Side-chain swaps in a minibinder against a Georgenia oxidase-like protein

The target is a pyridoxamine 5'-phosphate oxidase-like protein from Georgenia, possibly a single domain of it.

Target sequence: MRADQLEELSRDECLRLLREGAVGWVAFPDDDGGAALVPVNYVLHRDELVVTTAYGSKLAAAAQDRVMSFGIGEFDVRARSGWSVVVHGSSRLVGDDLVNPDLPPIDSWAVRGSGVRIAIELGRVSGRRVSADSPAGDSEI

Starting binder: DSSSKLKFAPAKLKREGGGYVLEADVDVKSEDAKIVKEMMKEFLENVSEEENLVEPAAELAPYLAALAAASQ

Every structure and binding outcome here is computed, not measured.

The first variant combines S3W and V54T. Binder S3, in a loop, has no lasting target contact, while V54, in the second helix, rests on target A27, F28 and P29. If these swaps are introduced, binding is predicted to improve. W3 reaches target V23, T54 keeps the valine's partners, and binder A58 picks up target F70, although binder P10 loses target P39. The tryptophan may help by covering nonpolar surface, but neither swap is tested alone. This becomes the working design.

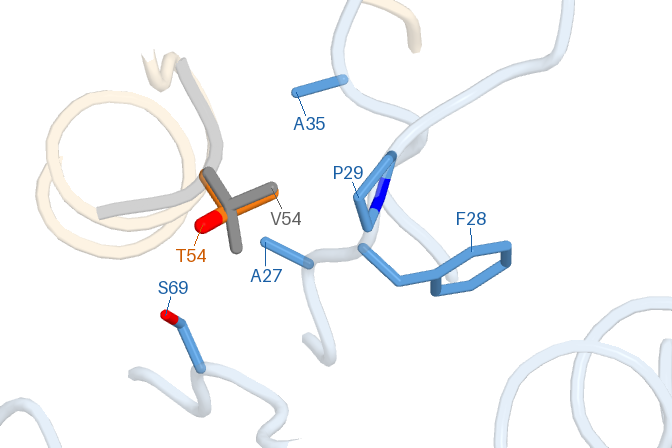
V54T near target A27, F28 and P29, with the old side chain gray, the new one orange and target residues blue. Each close-up shows one of several predicted models, with close polar atoms joined by dashes; the discussion ignores those that don't recur across predictions.

Next come M39R and E59Y. Binder M39, in the first helix, lies against target F75; E59, in the second, touches target V86 and forms a salt bridge with R128. Our model suggests that the pair leaves recognition about the same. R39 still meets F75, and Y59 lies against V86 and R128, so aromatic packing may offset the lost charge pair. Neither swap is kept.

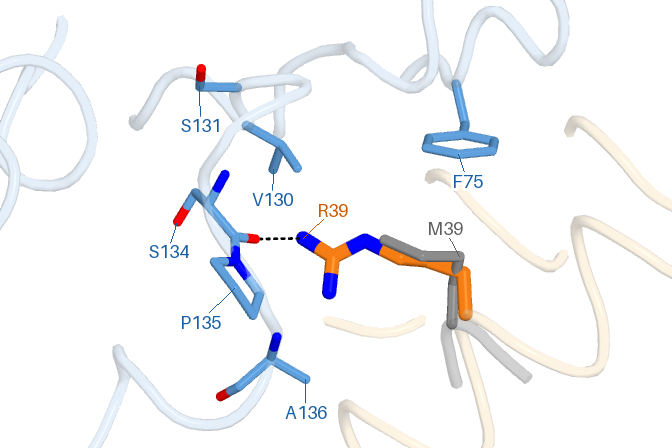
M39R with target F75 and nearby residues, including V130 and P135.

I35E and L64M alter one residue in each helix. Binder I35 contacts target V77, and L64 contacts target W25. Carrying both, the binder is expected to attach about as firmly. E35 adds a salt bridge to target R80 and M64 extends to target L37, but binder D32 and A57 lose target V77 and L37, respectively. Gains and losses may cancel, and the working design stands.

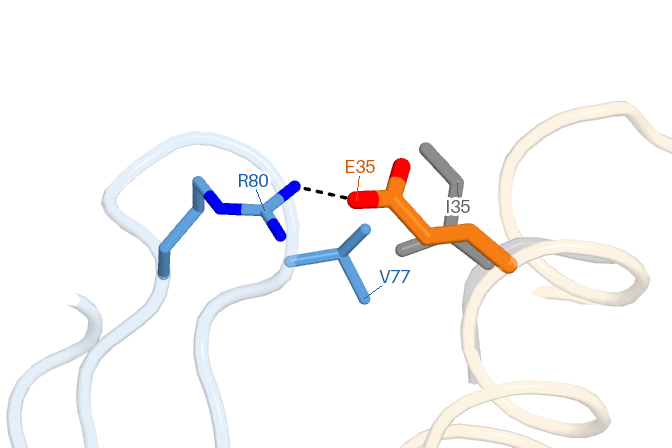
I35E beside target V77 and R80.

F8N is paired with V36A. The binder's loop residue F8 sits against target V23, W25 and P39, while V36, in the first helix, only grazes target F75 and V77. With these swaps, binding is predicted to weaken. N8 hydrogen-bonds to target Y55 through the backbone but gives up the ring's contacts, and A36 merely brushes V77. Losing the aromatic cover on a nonpolar patch is the likelier cause, though V36A may contribute. Both are dropped.

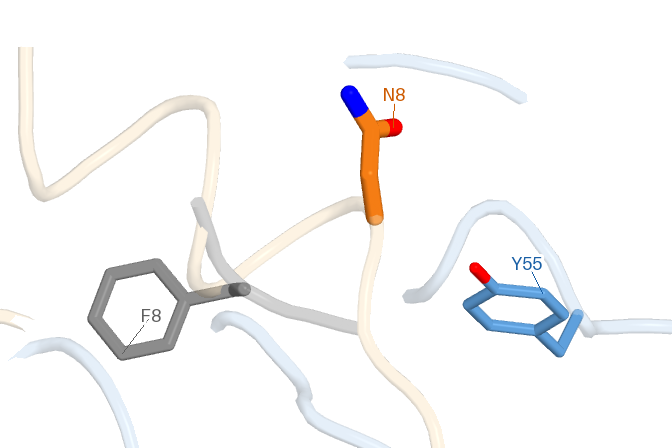
F8N near target Y55, with the old binder overlaid on the new pose.

The same binder positions now take F8Y and V36I, replacing the phenylalanine on target V23, W25 and P39 and the valine near F75 and V77. Our model suggests little effect on recognition. Y8 preserves the ring's contacts, and I36 settles against V77. This fits a preference for an aromatic ring at position 8, but the variant is not adopted.

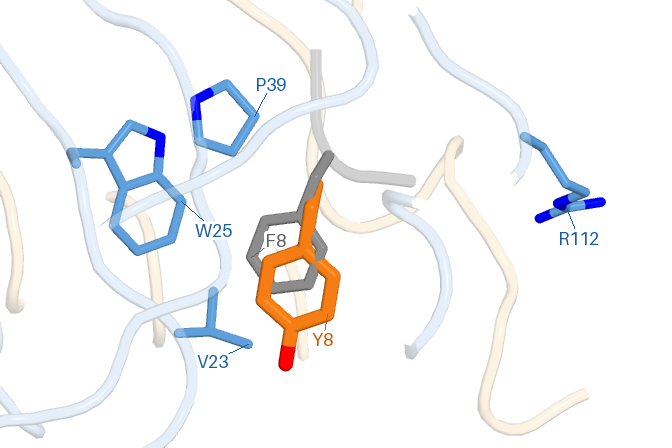
F8Y among target V23, W25, P39 and R112.

P62Y and Y63W change neighbors in the binder's second helix. P62 lies on target G73, E74 and S84, and Y63 on F75. Carrying them, the binder is expected to attach far less firmly. Y62 spreads over target E74, F75, G82, W83 and S84, but W63 has no stable partner, and binder A58 and E59 lose target V86. The extra bulk probably disturbs how the helix sits. The pair is discarded.

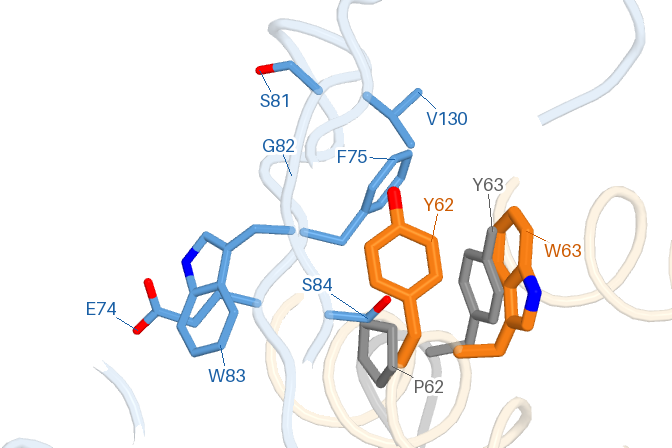
P62Y and Y63W near target E74, F75, W83 and S84.

Another variant combines L13F and T54Y. Binder L13, in the first strand, makes a backbone hydrogen bond with target A35, and T54 touches target A27, F28 and P29. If both are introduced, predicted binding falls sharply. The binder can no longer be placed reliably, so new contacts are unknown. Either ring could crowd its site, and neither is retained.

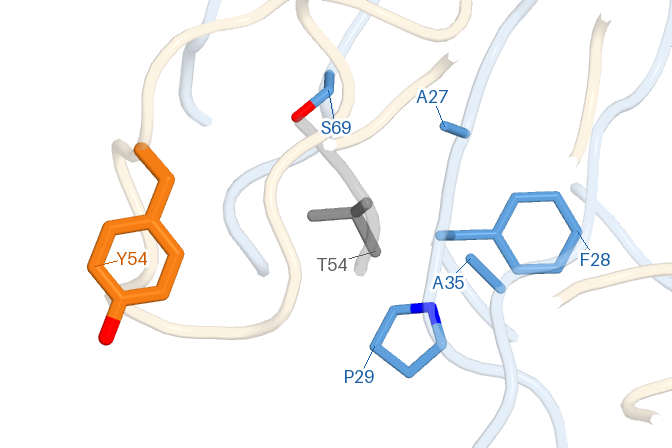
T54Y overlaid on the earlier pose, near target A27, F28 and P29.

L22I and L64H follow. Binder L22, in the second strand, skims target L37, while L64 leans on target W25. Our model suggests that these swaps greatly hinder recognition. No dependable pose emerges. A polar histidine may suit the nonpolar surface poorly, or isoleucine may upset the binder's own packing. The working design is unchanged.

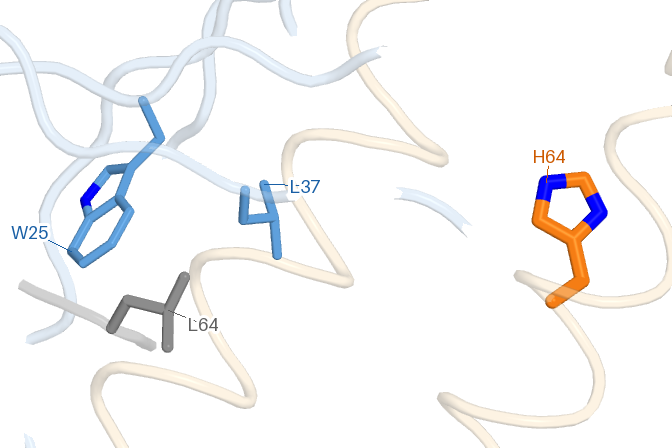
L64H overlaid on the earlier pose, beside target W25 and L37.

K12I comes with V36L. Binder K12, in the first strand, forms salt bridges with target D30 and D32, whereas V36 sits at the fringe of target F75 and V77. Carrying this pair, the binder is expected to hold much less firmly. Its placement becomes uncertain. Isoleucine cannot pair with the aspartates, a plausible cause, though the leucine is not ruled out. Both are set aside.

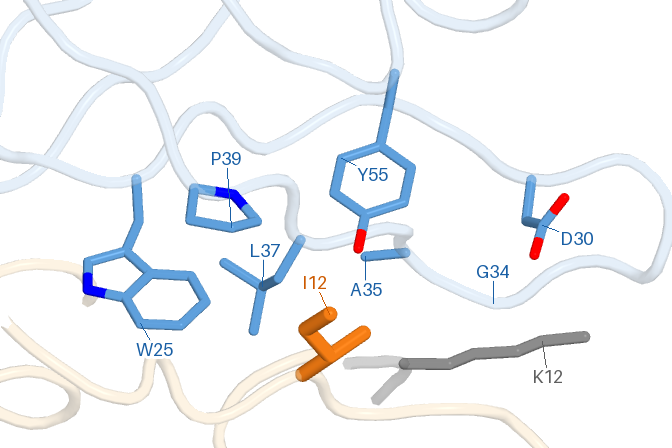
K12I overlaid on the earlier pose, with target D30, A35 and L37 among the residues drawn.

L13A and V36F replace the binder leucine whose backbone bonds to target A35 and the valine bordering target F75 and V77. If they are introduced, binding is predicted to weaken greatly. The model finds no trustworthy arrangement. Alanine can make the same backbone bond, so lost side-chain support for the strand, or crowding by F36, may be responsible. Neither is carried forward.

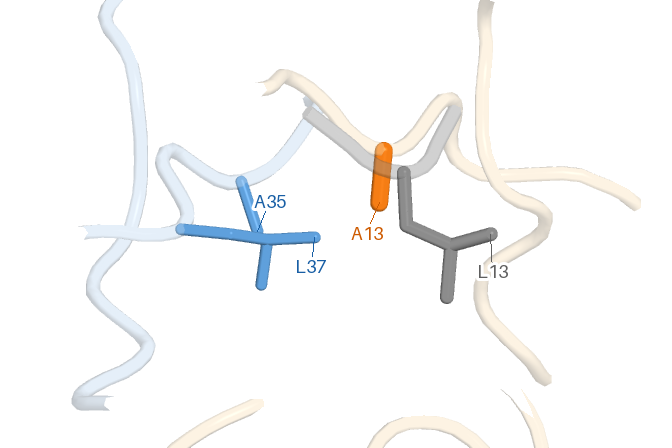
L13A near target A35 and L37.

The next swaps are L6M and M39E. Binder L6, in a loop, makes no persistent target contact, and M39 lies against target F75. Our model suggests that the pair enhances recognition. M6 stays clear of the target, while E39 keeps F75 and gains a salt bridge to target R80. That charge pair is the likely reason, consistent with the lack of gain in the M39R variant, although an indirect effect of M6 remains possible. This becomes the working design.

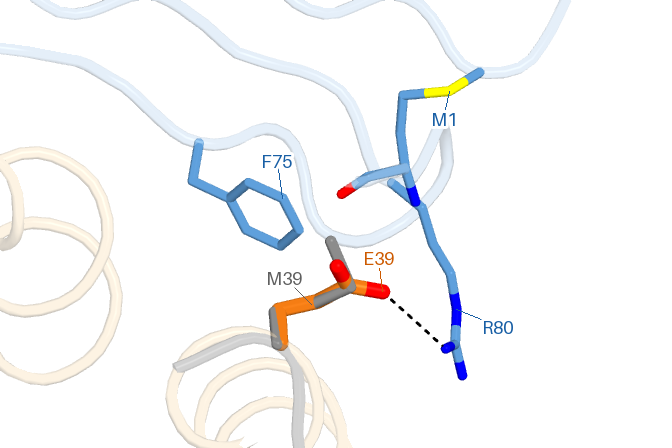
M39E with target M1, F75 and R80.

N52S is combined with L64M. The binder's loop residue N52 has no regular target partner, and L64 contacts target W25. Carrying these swaps, the binder is expected to attach with similar firmness. S52 remains unengaged, and M64 again reaches target L37 as binder A57 loses it. This looks like an exchange of equivalent contacts, and the variant is not kept.

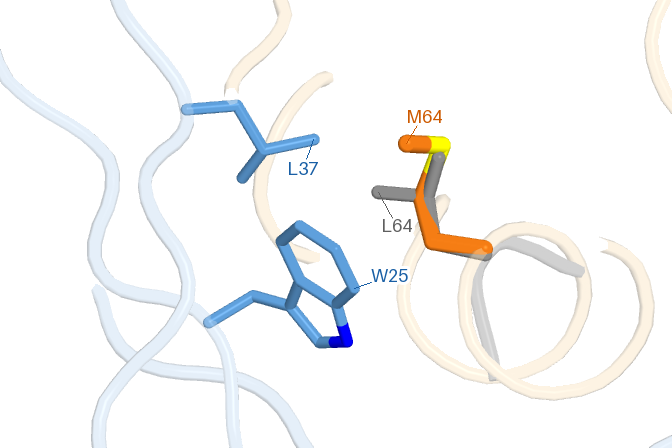
L64M beside target W25 and L37.

A9V and F43H act at the interface edge. Binder A9, in a loop, lightly touches target W25 and P39, and F43, in the first helix, brushes target A3. If both are introduced, predicted binding stays about the same. V9 remains marginal, H43 makes no lasting contact, and binder E59 loses target V86. These positions probably contribute little directly. The working design stands.

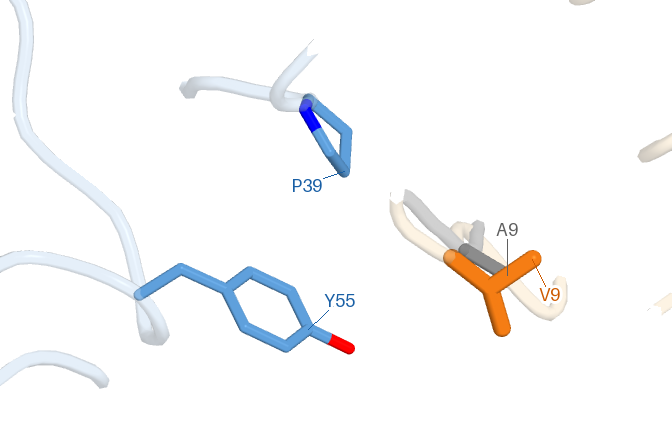
A9V near target P39 and Y55.

E55V is tried with L64M. Binder E55, in the second helix, hydrogen-bonds to target H88 and forms a salt bridge with R124, while L64 rests on target W25. Our model suggests that recognition hardly changes. V55 still touches H88 without either polar bond, and M64 takes over target L37 from binder A57. Since the other L64M variants are also neutral, those bonds seem dispensable. Neither swap is adopted.

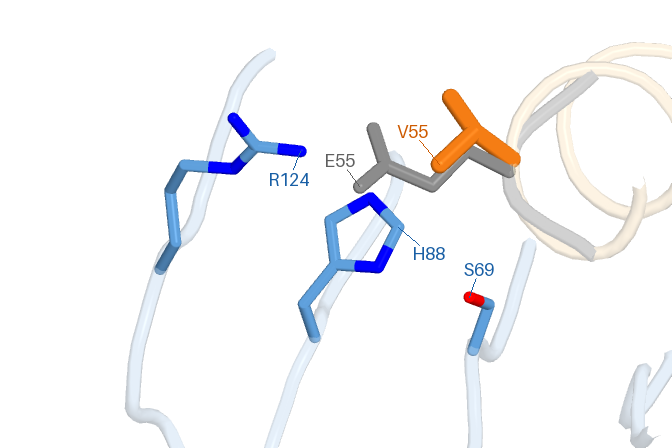
E55V with target S69, H88 and R124.

I35E now accompanies P62M. In this working design, binder I35 touches target V77 and R80, and P62 covers target G73, E74 and S84. Carrying both, the binder is expected to attach less firmly. E35 keeps only V77, with no salt bridge, while M62 extends to target F75, G82 and W83. The I35E variant of the earlier design was neutral, which points tentatively to the loss of the compact proline, despite methionine's wider reach. Both are dropped.

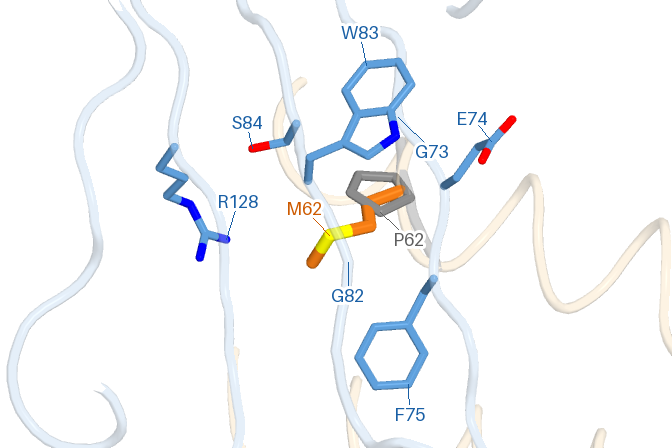
P62M among target G73, E74, F75, W83 and S84.

A11W and A65I enlarge two binder alanines. A11, in the first strand, touches target L37 and shares a backbone hydrogen bond with it; A65, in the second helix, grazes target W25 and G73. If these swaps are introduced, binding is predicted to stay about the same. W11 preserves the L37 contacts and adds W25, I65 reaches target V23, and binder F8 gains a backbone hydrogen bond to target Y55. The contacts do not explain why this brings no benefit. The variant is not kept.

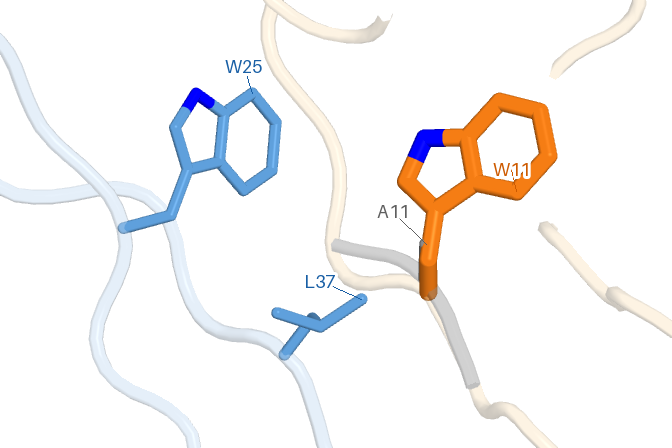
A11W beside target W25 and L37.

A9L and P62D replace the binder alanine at the margin of target W25 and P39 and the proline on target G73, E74 and S84. Our model suggests that they severely hinder recognition. The binder's position is no longer reliably predicted. Aspartate would bring negative charge close to E74, and like tyrosine and methionine it lacks proline's compact ring, although L9 could also interfere. Both are discarded.

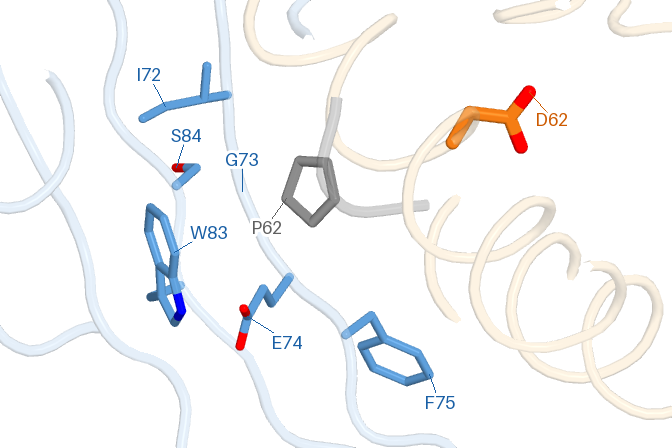
P62D overlaid on the earlier pose, near target G73, E74 and S84.

The best design overall carries S3W, L6M, M39E and V54T. It is predicted to bind better than the start, with a confidently modelled interface in which binder W3 now lies against target W109.

Final binder: DSWSKMKFAPAKLKREGGGYVLEADVDVKSEDAKIVKEEMKEFLENVSEEENLTEPAAELAPYLAALAAASQ

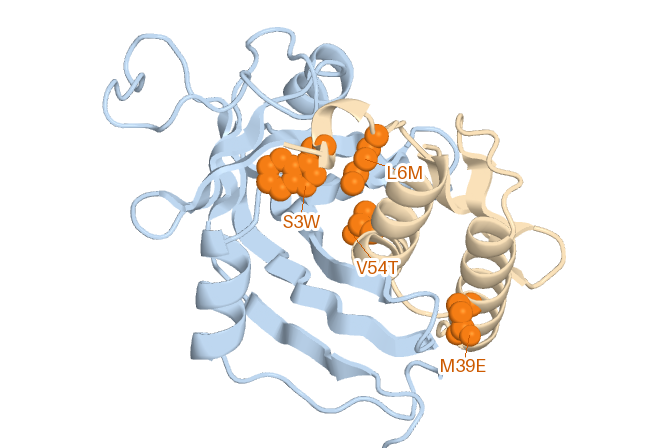
The final complex, with the target pale blue, the binder pale orange and the changed side chains as orange spheres.

The predictions favor a binder that pairs its first strand with the target and lays its second helix across the target's sheet. In the strand, binder positions 11 and 13 supply backbone bonds to target L37 and A35, with leucine the safest choice at 13 and lysine at 12 facing target D30 and D32. Binder position 8 suits phenylalanine or tyrosine against target V23 and P39, and tryptophan at 3 may add nonpolar contact. In the first helix, glutamate at 39 is favored for target F75 and R80, with valine or isoleucine at 36.

Along the second helix, the predictions favor a small residue such as threonine at 54, proline at 62, tyrosine at 63 against target F75, and leucine or methionine at 64 against target W25. The salt bridges from binder 55 and 59 appear replaceable. Because the swaps come in pairs, the cautions are provisional: avoid losing the ring at 8 or the charge at 12, resizing 13, placing bulky rings at 36 or 54, putting histidine at 64, and above all replacing P62, since every variant that does so is predicted to bind more weakly.